# Shaping a nanobody against HlyU

Target, the transcriptional activator HlyU from Pseudomonadota: MFHCIVLDMSKLENTNIKVSSSSLNELQTRAASVAEQLALLSNTNRLLVLCHLLEGEQSVGDLQSQLELSQSALSQHLSKLRDAGMVATRRDRQTIFYRIADPRVQEMMEALYRIYCV

Starting binder, a nanobody: QVQLVESGGGLVQAGGSLRLSCAASGNTYPITYAGWYRQTPGSQRELVATITGLAFSRAGNTNYVDSVKGRFTISGDNAKNTVYLQMSSLKPEDTAVYYCNLETFDYERNRAEDYWGQGTQVTVSS

Predicted starting complex, target first:
């Protein structure tokens, strides 16, 4: 985890420059953002929703059929993910499809899958 | 200010091929999603193809409407800020105005940004 945060900063500038206070501020800001995303992932149902979205877009009906959740509970979880920018939607007639919007979330979910489910 | 520039449409004989391009001019964020839609006069826009999960040089996850499966291929190239629709074995029924829809992810605002092209005409003669 620490190495990945440092790598993000080194990709912006690969130099022999000594670490500065602005570089430390960027690291702290990035770590806080990651912590906020992890807090939202700290829920079994939201993890399962995101796992299914790794396969591509899914309607609310398809997600509900694959999860043991009421429609209202699923809607609340989807709303939290959407409000955080982790998922996005499109509409096809009366059907709403969800997908992962944040590429960092996709990377995290793929890594979790590789670690725990392979 | 991101502007989508669609190209590659035109007149083609049945059985022919076209490649539509949709370039996101001015875009600095990763393209994460694209959709191609088509519309004939008097009808609602019809989804043709989608691709998700494009960031970090991924090939993406694709989906197609049944009428174009096996004939059309959607793809994206973040290095060129462009998405494509390769259309093969074209039929007169494919005649329509084709619109691209792109989504990018703004890391500074932590949200997806949605864009639409102006449309490009594809005409397939028999």
């Amino acid at each position: 985890m620490f190495h990945c945060i440092v790598l993000d900063m080194s990709k912006l500038e690969n130099t022999n420059i000594k670490v500065s206070s602005s570089s430390l501020n960027e690291l702290q800001t990035r770590a806080a953002s990651v912590a906020e995303q992890l807090a939202l992932l700290s829920n079994t149902n939201r993890l399962l929703v995101l796992c299914h979205l790794l396969e591509g877009e899914q309607s609310v009906g398809d997600l509900q059929s694959q999860l043991e959740l009421s429609q209202s509970a699923l809607s609340q979880h989807l709303s939290k993910l959407r409000d955080a920018g982790m998922v996005a939607t499109r509409r096809d007639r009366q059907t709403i499809f969800y997908r992962i919007a944040d590429p960092r979330v996709q990377e995290m979910m793929e890594a979790l899958y590789r670690i725990y489910c392979v | 200010q991101v502007q989508l520039v669609e190209s590659g449409g035109g007149l083609v004989q049945a059985g022919g091929s076209l490649r539509l391009s949709c370039a996101a001019s001015g875009n600095t964020y990763p393209i994460t999603y694209a959709g191609w839609y088509r519309q004939t006069p008097g009808s609602q826009r019809e989804l043709v193809a989608t691709i998700t999960g494009l960031a970090f040089s991924r090939a993406g996850n694709t989906n197609y409407v049944d009428s174009v499966k096996g004939r059309f291929t959607i793809s994206g190239d973040n290095a060129k800020n462009t998405v494509y629709l390769q259309m093969s074995s074209l039929k007169p029924e494919d005649t329509a105005v084709y619109y691209c829809n792109l989504e990018t992810f703004d890391y500074e605002r932590n949200r997806a940004e949605d864009y639409w092209g102006q449309g490009t005409q594809v005409t397939v003669s028999s």

The site on HlyU spans a loop carrying Glu55 and Glu57, a strand carrying Arg99, and a helix running through Pro103, Arg104 and Glu110. The nanobody meets it with all three binding loops, CDR1, CDR2 and CDR3. Numbering is sequential along each chain and follows no antibody scheme.

Every structure, gain, loss and tie here is computed rather than measured. Each step mutates the running best binder, initially the starting design.

## 1. Thr52Asn, Glu103Ser, Tyr107Lys

Problem: Binder Thr52 rests on target Glu57 and Arg99, Glu103 forms a salt bridge with that arginine, and Tyr107 covers target Pro103 and Arg104. Judge this variant: does predicted binding drop?

Solution: No, it climbs, and all three mutations carry forward. Ser103 hydrogen-bonds to target Arg99, while Asn52 and Lys107 make only glancing contact. The binder shifts, losing its Arg58 salt bridge to target Glu107, and its Tyr33 gains hydrogen bonds to target Glu57 and Arg90. These may explain the gain, though no single mutation can take credit.

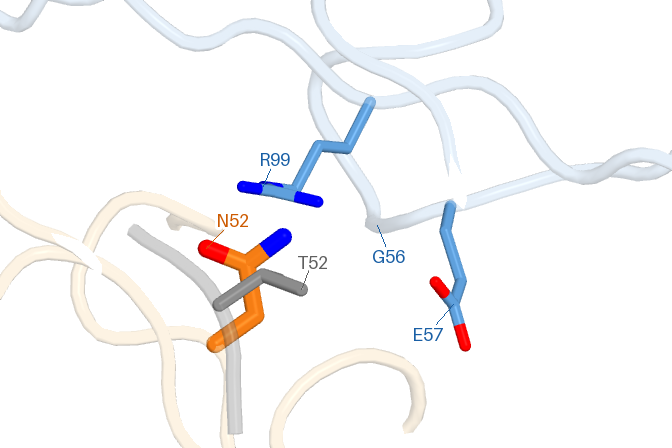
Thr52Asn beside target Gly56, Glu57 and Arg99, with the old side chain gray, the new orange and target residues blue. Here and below, any dashes link polar atoms that lie close in one sampled model; the text follows the consensus of the predictions, so the two can differ.

## 2. Leu54Tyr, Asn110Asp

Problem: Binder Leu54 nestles against target Ala101, Pro103 and Gln106, its backbone hydrogen-bonded to the last. Asn110 hydrogen-bonds to target Arg104. Which way do these mutations shift predicted affinity?

Solution: Downward, so the running best stays. Tyr54 keeps only target Pro103. Asp110 forms a salt bridge with target Arg104 but sits near target Asp102, so repulsion and lost packing may outweigh the new pairing.

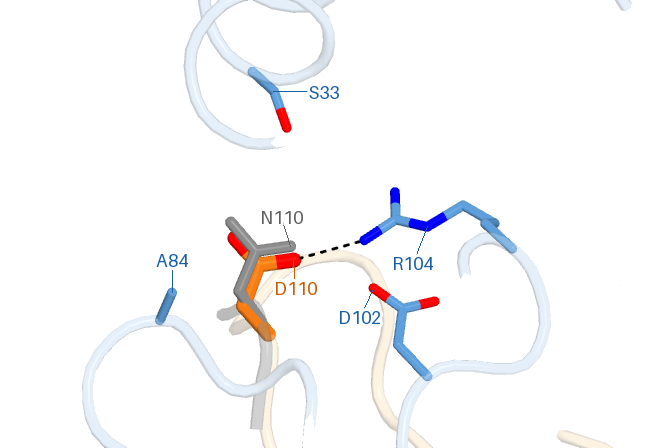
Asn110Asp with target Asp102 and Arg104.

## 3. Tyr33Phe, Phe56Leu

Problem: Tyr33, in CDR1, bonds to target Glu57 and Arg90. Phe56, in CDR2, leans on target Leu54 and Glu110, sharing a backbone hydrogen bond with that leucine. Might you tell me whether modelled binding weakens?

Solution: Yes, greatly. In a shifted pose, Phe33 touches only target Arg99 and Leu56 moves to target Glu107. Phenylalanine lacks the hydroxyl for Tyr33's bonds, and leucine lacks Phe56's flat ring; both losses plausibly matter.

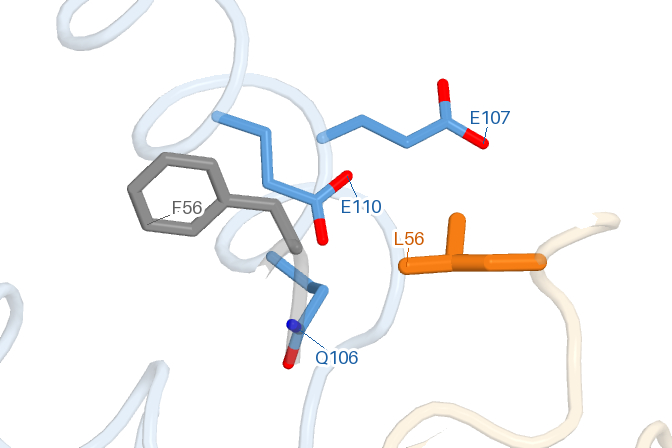
Phe56Leu near target Gln106, Glu107 and Glu110, with the old binder laid onto the new pose.

## 4. Tyr33Glu, Leu54Ile

Problem: Say we put an acid at binder Tyr33, which bonds to target Glu57 and Arg90, and isoleucine at binder Leu54, beside target Pro103. Gain, loss, or no real change?

Solution: A large predicted loss, with no reliable pose to inspect. Glutamate may repel target Glu57, and isoleucine, branching nearer the backbone, may fit poorly.

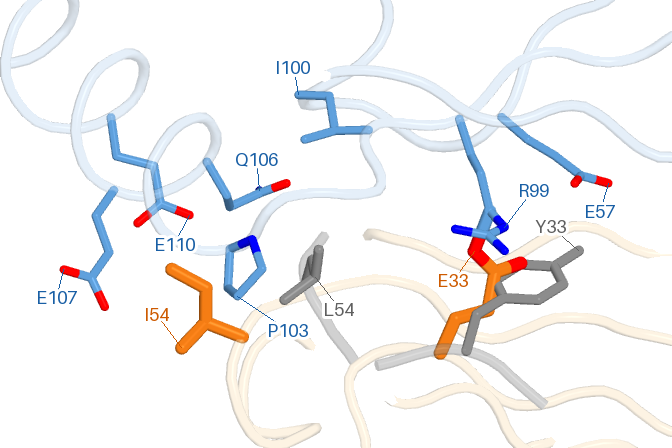
Tyr33Glu and Leu54Ile with target Glu57, Arg99, Pro103 and Gln106.

## 5. Leu54Phe, Ser57Asp

Problem: Binder Leu54 lies against target Ala101, Pro103 and Gln106, while Ser57 grazes target Leu54 and Glu55. Judge the variant: does computed binding drop?

Solution: No, it holds about steady, and the running best is unchanged. Phe54 contacts target Ile100, Asp102, Pro103 and Gln106; Asp57 finds no lasting partner. The ring's packing may offset the lost backbone bond to target Gln106.

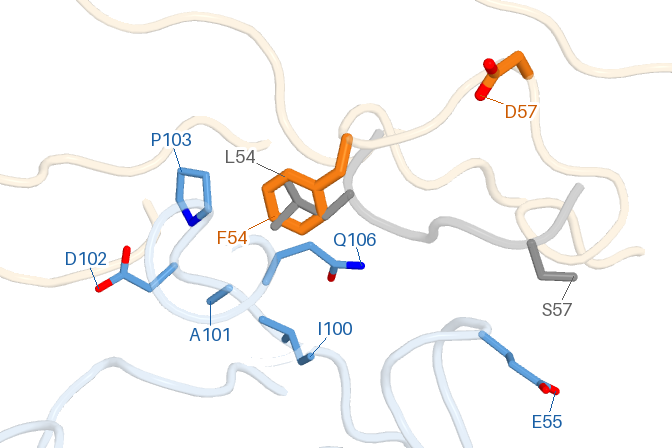
Leu54Phe and Ser57Asp with target Glu55, Ile100, Pro103 and Gln106.

## 6. Tyr33Leu, Leu54Ile, Phe56Ser

Problem: Binder Tyr33 holds target Glu57 and Arg90, binder Leu54 meets target Pro103, and Phe56 meets target Leu54. Can you predict which way affinity moves?

Solution: Sharply downward in the prediction, which yields no trustworthy arrangement. Removing two aromatic rings probably sacrifices both hydrogen bonding and packing, though the three effects cannot be separated.

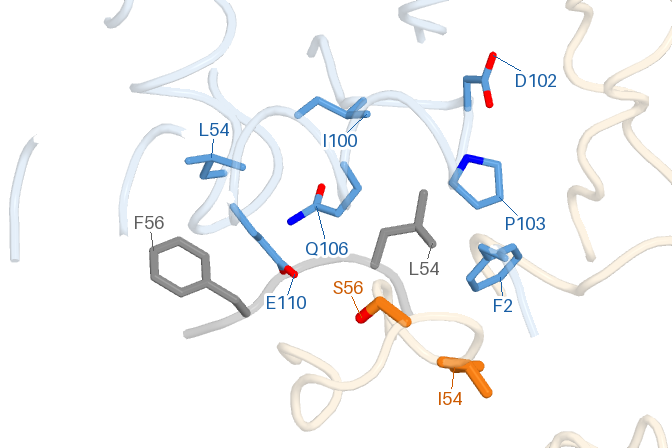
Phe56Ser and Leu54Ile near target Leu54, Pro103 and Glu110, with the variant laid onto the earlier pose.

## 7. Tyr33Gln, Phe56Ile

Problem: Tyr33 links target Glu57 and Arg90, and Phe56 rests on target Leu54 and Glu110. I wonder, is this variant expected to be a weaker binder?

Solution: Yes, much weaker. The binder moves, with Gln33 hydrogen-bonding to target Arg99 and Ile56 touching target Glu107. Glutamine is polar, but apparently cannot reproduce tyrosine's reach and rigid shape.

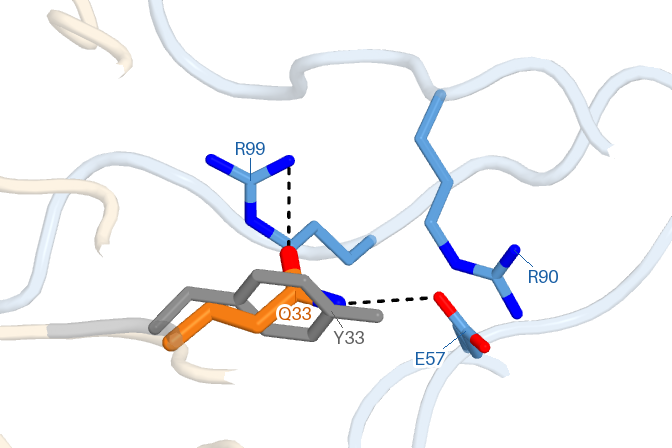
Tyr33Gln with target Glu57, Arg90 and Arg99.

## 8. Thr32Met, Leu54Tyr, Phe105Ser

Problem: Binder Thr32 brushes target Pro103, and binder Leu54 presses against it. Phe105, in CDR3, covers target Gly85 and Ala101 through Pro103. Say we mutate all three: gain, loss, or no real change?

Solution: A large computed loss, and the binder's placement becomes uncertain. Serine probably leaves Phe105's broad patch uncovered, but Leu54Tyr also features in step 2's decline and may share the blame.

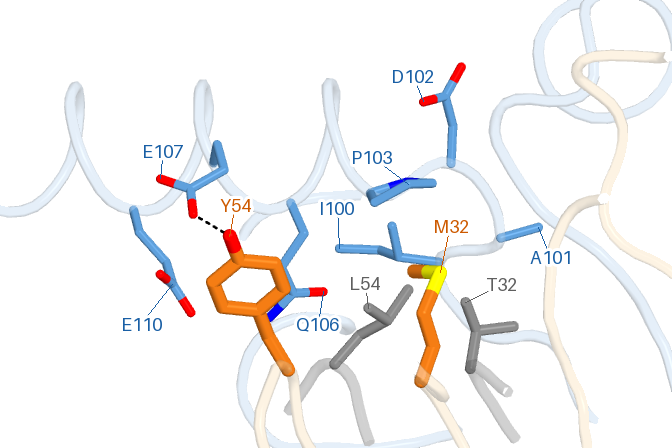
Leu54Tyr and Thr32Met with target Ala101, Pro103 and Gln106.

## 9. Phe56Asp, Asn110Asp

Problem: Phe56 contacts target Leu54 and Glu110, and Asn110 bonds to target Arg104. Judge this more acidic variant: does predicted binding drop?

Solution: Yes, it drops. Asp56 has no stable contact, and Asp110 again pairs with target Arg104 close to the like charge of target Asp102. The pose changes, and new hydrogen bonds from binder Asn52 and Asn61 to the target backbone may cushion the ring's loss.

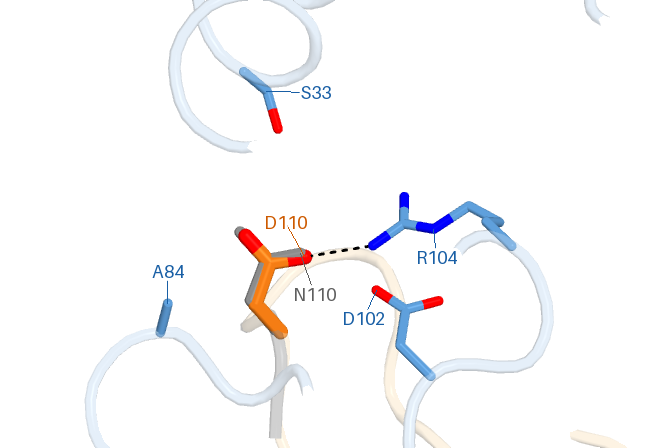
Asn110Asp among target Ser33, Ala84, Asp102 and Arg104.

## 10. Tyr33Phe, Leu54Glu

Problem: Tyr33 bonds to target Glu57 and Arg90, while binder Leu54 covers target Ala101, Pro103 and Gln106. In which direction do you expect affinity to shift?

Solution: Downward; modelled affinity falls. In a displaced pose, Phe33 retains only target Arg99 and Glu54 disengages. The missing hydroxyl and a charge facing a largely nonpolar patch likely cost more than new framework contacts with target Arg90, Asp92 and Arg93 return.

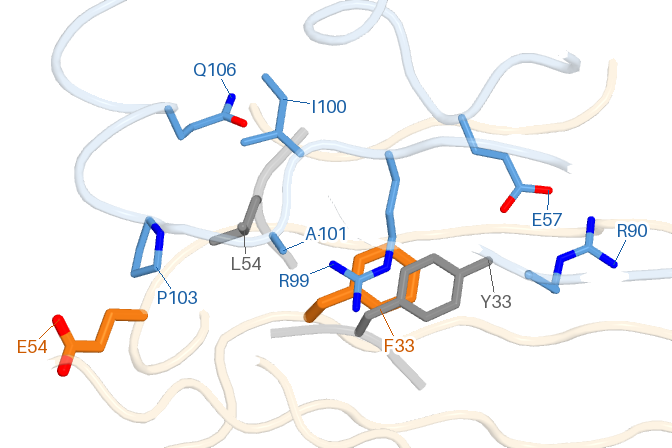
Tyr33Phe and Leu54Glu with target Glu57, Arg90, Arg99 and Pro103.

## 11. Phe56Ser, Ser103Asn

Problem: Phe56 sits against target Leu54 and Glu110, and Ser103 hydrogen-bonds to target Arg99. Could you tell me whether these mutations weaken predicted binding?

Solution: Yes, severely. Asn103 preserves the bond to target Arg99, whereas Ser56 trades its former partners for target Gln106. That makes the missing ring the likelier cause.

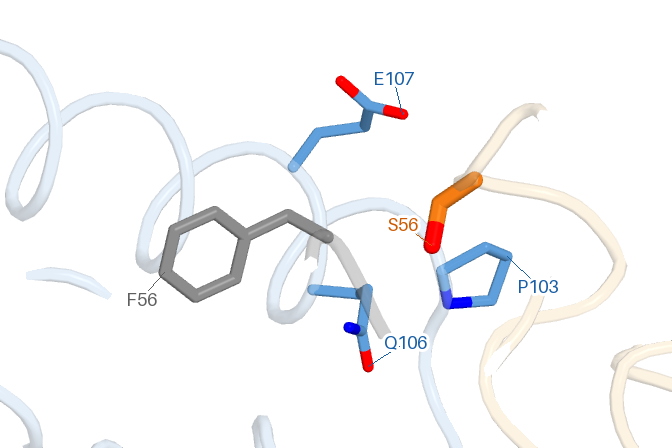
Phe56Ser near target Pro103, Gln106 and Glu107, with the old binder laid onto the new pose.

## 12. Tyr33Leu, Leu54Val, Asp114His

Problem: Binder Tyr33 bridges target Glu57 and Arg90, binder Leu54 meets target Pro103, and Asp114 skims target Arg99. Say we engineer these in: gain, loss, or no real change?

Solution: A large predicted loss, without a dependable pose. Leucine cannot make tyrosine's side-chain hydrogen bonds, and valine may be too short for its patch; histidine's part is unknown.

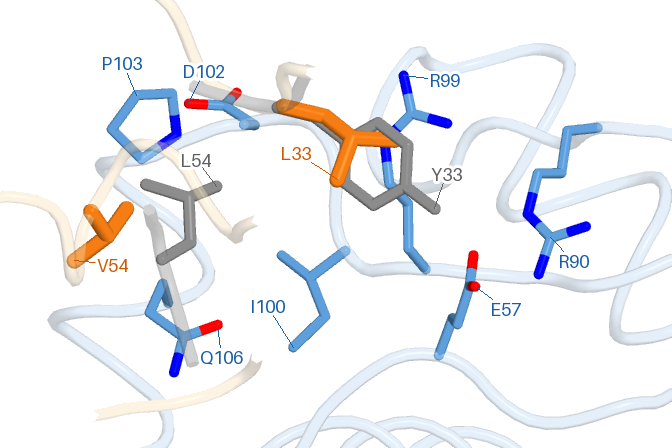
Tyr33Leu and Leu54Val near target Glu57, Arg90 and Pro103, with the variant laid onto the earlier pose.

## 13. Thr32Val, Phe56Ile

Problem: Thr32 just reaches target Pro103, while Phe56 engages target Leu54 and Glu110. Judge the variant: does computed binding drop?

Solution: Yes, steeply. Val32 settles against target Pro103, but Ile56 loses steady contact with HlyU. Hydrophobicity alone seems insufficient at position 56, where the ring's shape probably matters.

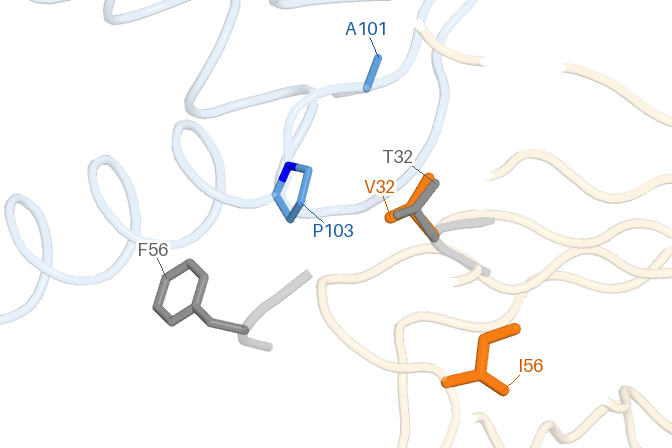
Phe56Ile and Thr32Val near target Ala101 and Pro103, with the old binder laid onto the new pose.

## 14. Lys107Tyr, Asn110Gly

Problem: In CDR3, Lys107 grazes target Arg104 and Asn110 hydrogen-bonds to it. Which way do you predict affinity moves?

Solution: Neither; expected affinity is about the same, and the running best stays. Tyr107 regains target Pro103 and Arg104, while Gly110 gives up the hydrogen bond and merely brushes target Ala84 and Gly85. The effects may cancel.

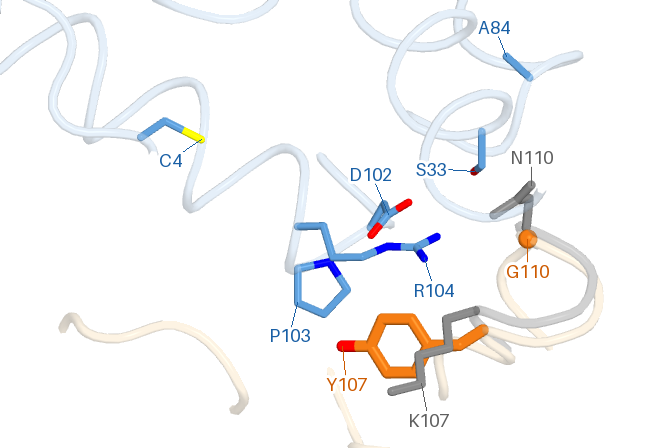
Asn110Gly and Lys107Tyr with target Ala84, Pro103 and Arg104.

## 15. Tyr33Met, Phe56Gly, Asn110Arg

Problem: Tyr33 bonds to target Glu57 and Arg90, Phe56 to target Leu54's backbone, and Asn110 to target Arg104. Might this be a weaker binder in the model?

Solution: Yes, far weaker. The binder repositions, and Arg110 forms a salt bridge with target Glu36, but neither Met33 nor Gly56 holds a contact. The new charge pair apparently cannot replace two aromatic anchors.

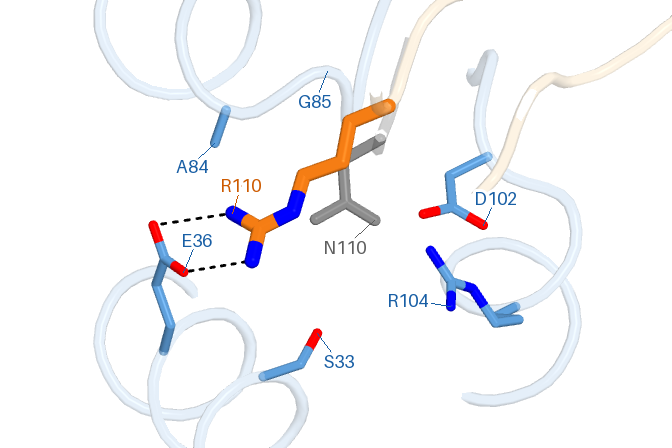
Asn110Arg with target Glu36, Asp102 and Arg104.

## 16. Gly53Phe, Lys107Tyr

Problem: Gly53, in CDR2, has no lasting target contact, and Lys107 only skims target Arg104. Say we make both aromatic: gain, loss, or no real change?

Solution: A predicted gain, and both mutations join the running best. Tyr107 lies against target Pro103 and Arg104, and binder Tyr33 adds packing against target Arg90. Unlike in step 14, Asn110 remains, which may let the tyrosine pay off. Phe53 finds no steady partner, so contacts do not explain any contribution it makes.

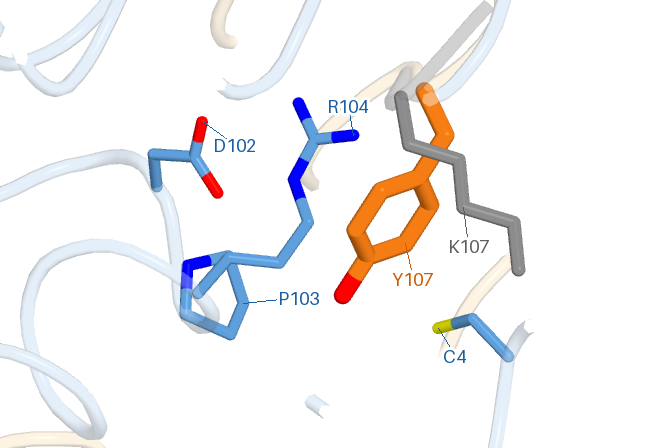
Lys107Tyr with target Asp102, Pro103 and Arg104.

## 17. Leu54Trp, Ser57Ala, Arg111Thr

Problem: Binder Leu54 fits against target Ala101, Pro103 and Gln106, Ser57 now rests on target Glu55, and Arg111 grazes target Gly85. Which way does predicted affinity shift?

Solution: Far downward, so the running best stands. Trp54 keeps the backbone bond to target Gln106 but lies on target Pro103 and Glu107. Ala57 loosens, Thr111 loses contact, and binder Tyr33 no longer packs against target Arg90. Tryptophan may be too bulky, though the other mutations could contribute.

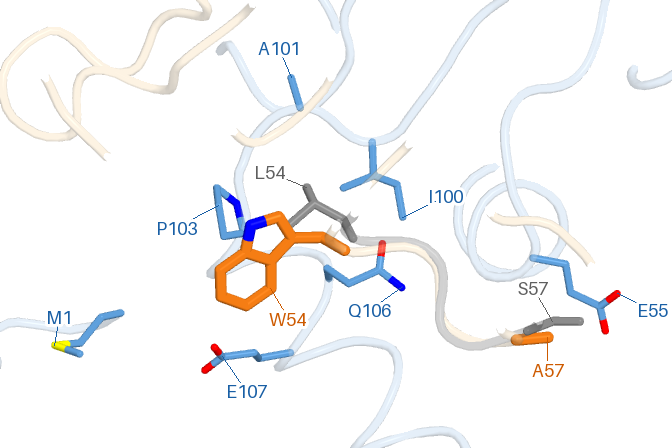
Leu54Trp and Ser57Ala with target Glu55, Pro103, Gln106 and Glu107.

## What HlyU wants from a binder

The overall best design comes from step 16: QVQLVESGGGLVQAGGSLRLSCAASGNTYPITYAGWYRQTPGSQRELVATINFLAFSRAGNTNYVDSVKGRFTISGDNAKNTVYLQMSSLKPEDTAVYYCNLSTFDYERNRAEDYWGQGTQVTVSS

It carries Thr52Asn, Gly53Phe and Glu103Ser, with Tyr107 restored, and is predicted to bind far better than the start, through a confidently modelled interface.

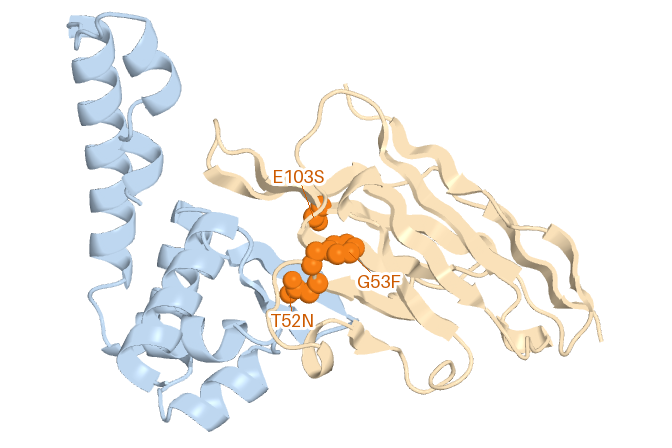
The final complex, target pale blue and binder pale orange, with side chains that differ from the start as orange spheres.

Because mutations always arrive in groups, each position's preference is an inference. The predictions most consistently favor two aromatic anchors. Binder Tyr33 offers a hydroxyl to target Glu57 and Arg90 and a ring to target Arg99. Binder Phe56 rests on target Leu54 and Glu110, pairing backbones with the leucine. Every variant replacing either fares worse.

Around target Pro103, the predictions favor hydrophobic cover from binder Leu54, Phe105 and Tyr107. Phenylalanine appears tolerable at position 54, while variants with tyrosine, tryptophan, isoleucine, valine or glutamate there all decline. Neutral polar groups complete the interface: binder Ser103 bonds to target Arg99, Asn110 to target Arg104, and framework Asn63 to target Glu57.

The predictions argue against placing acids beside target Glu57 or Asp102, and against giving up aromatic packing for a new salt bridge.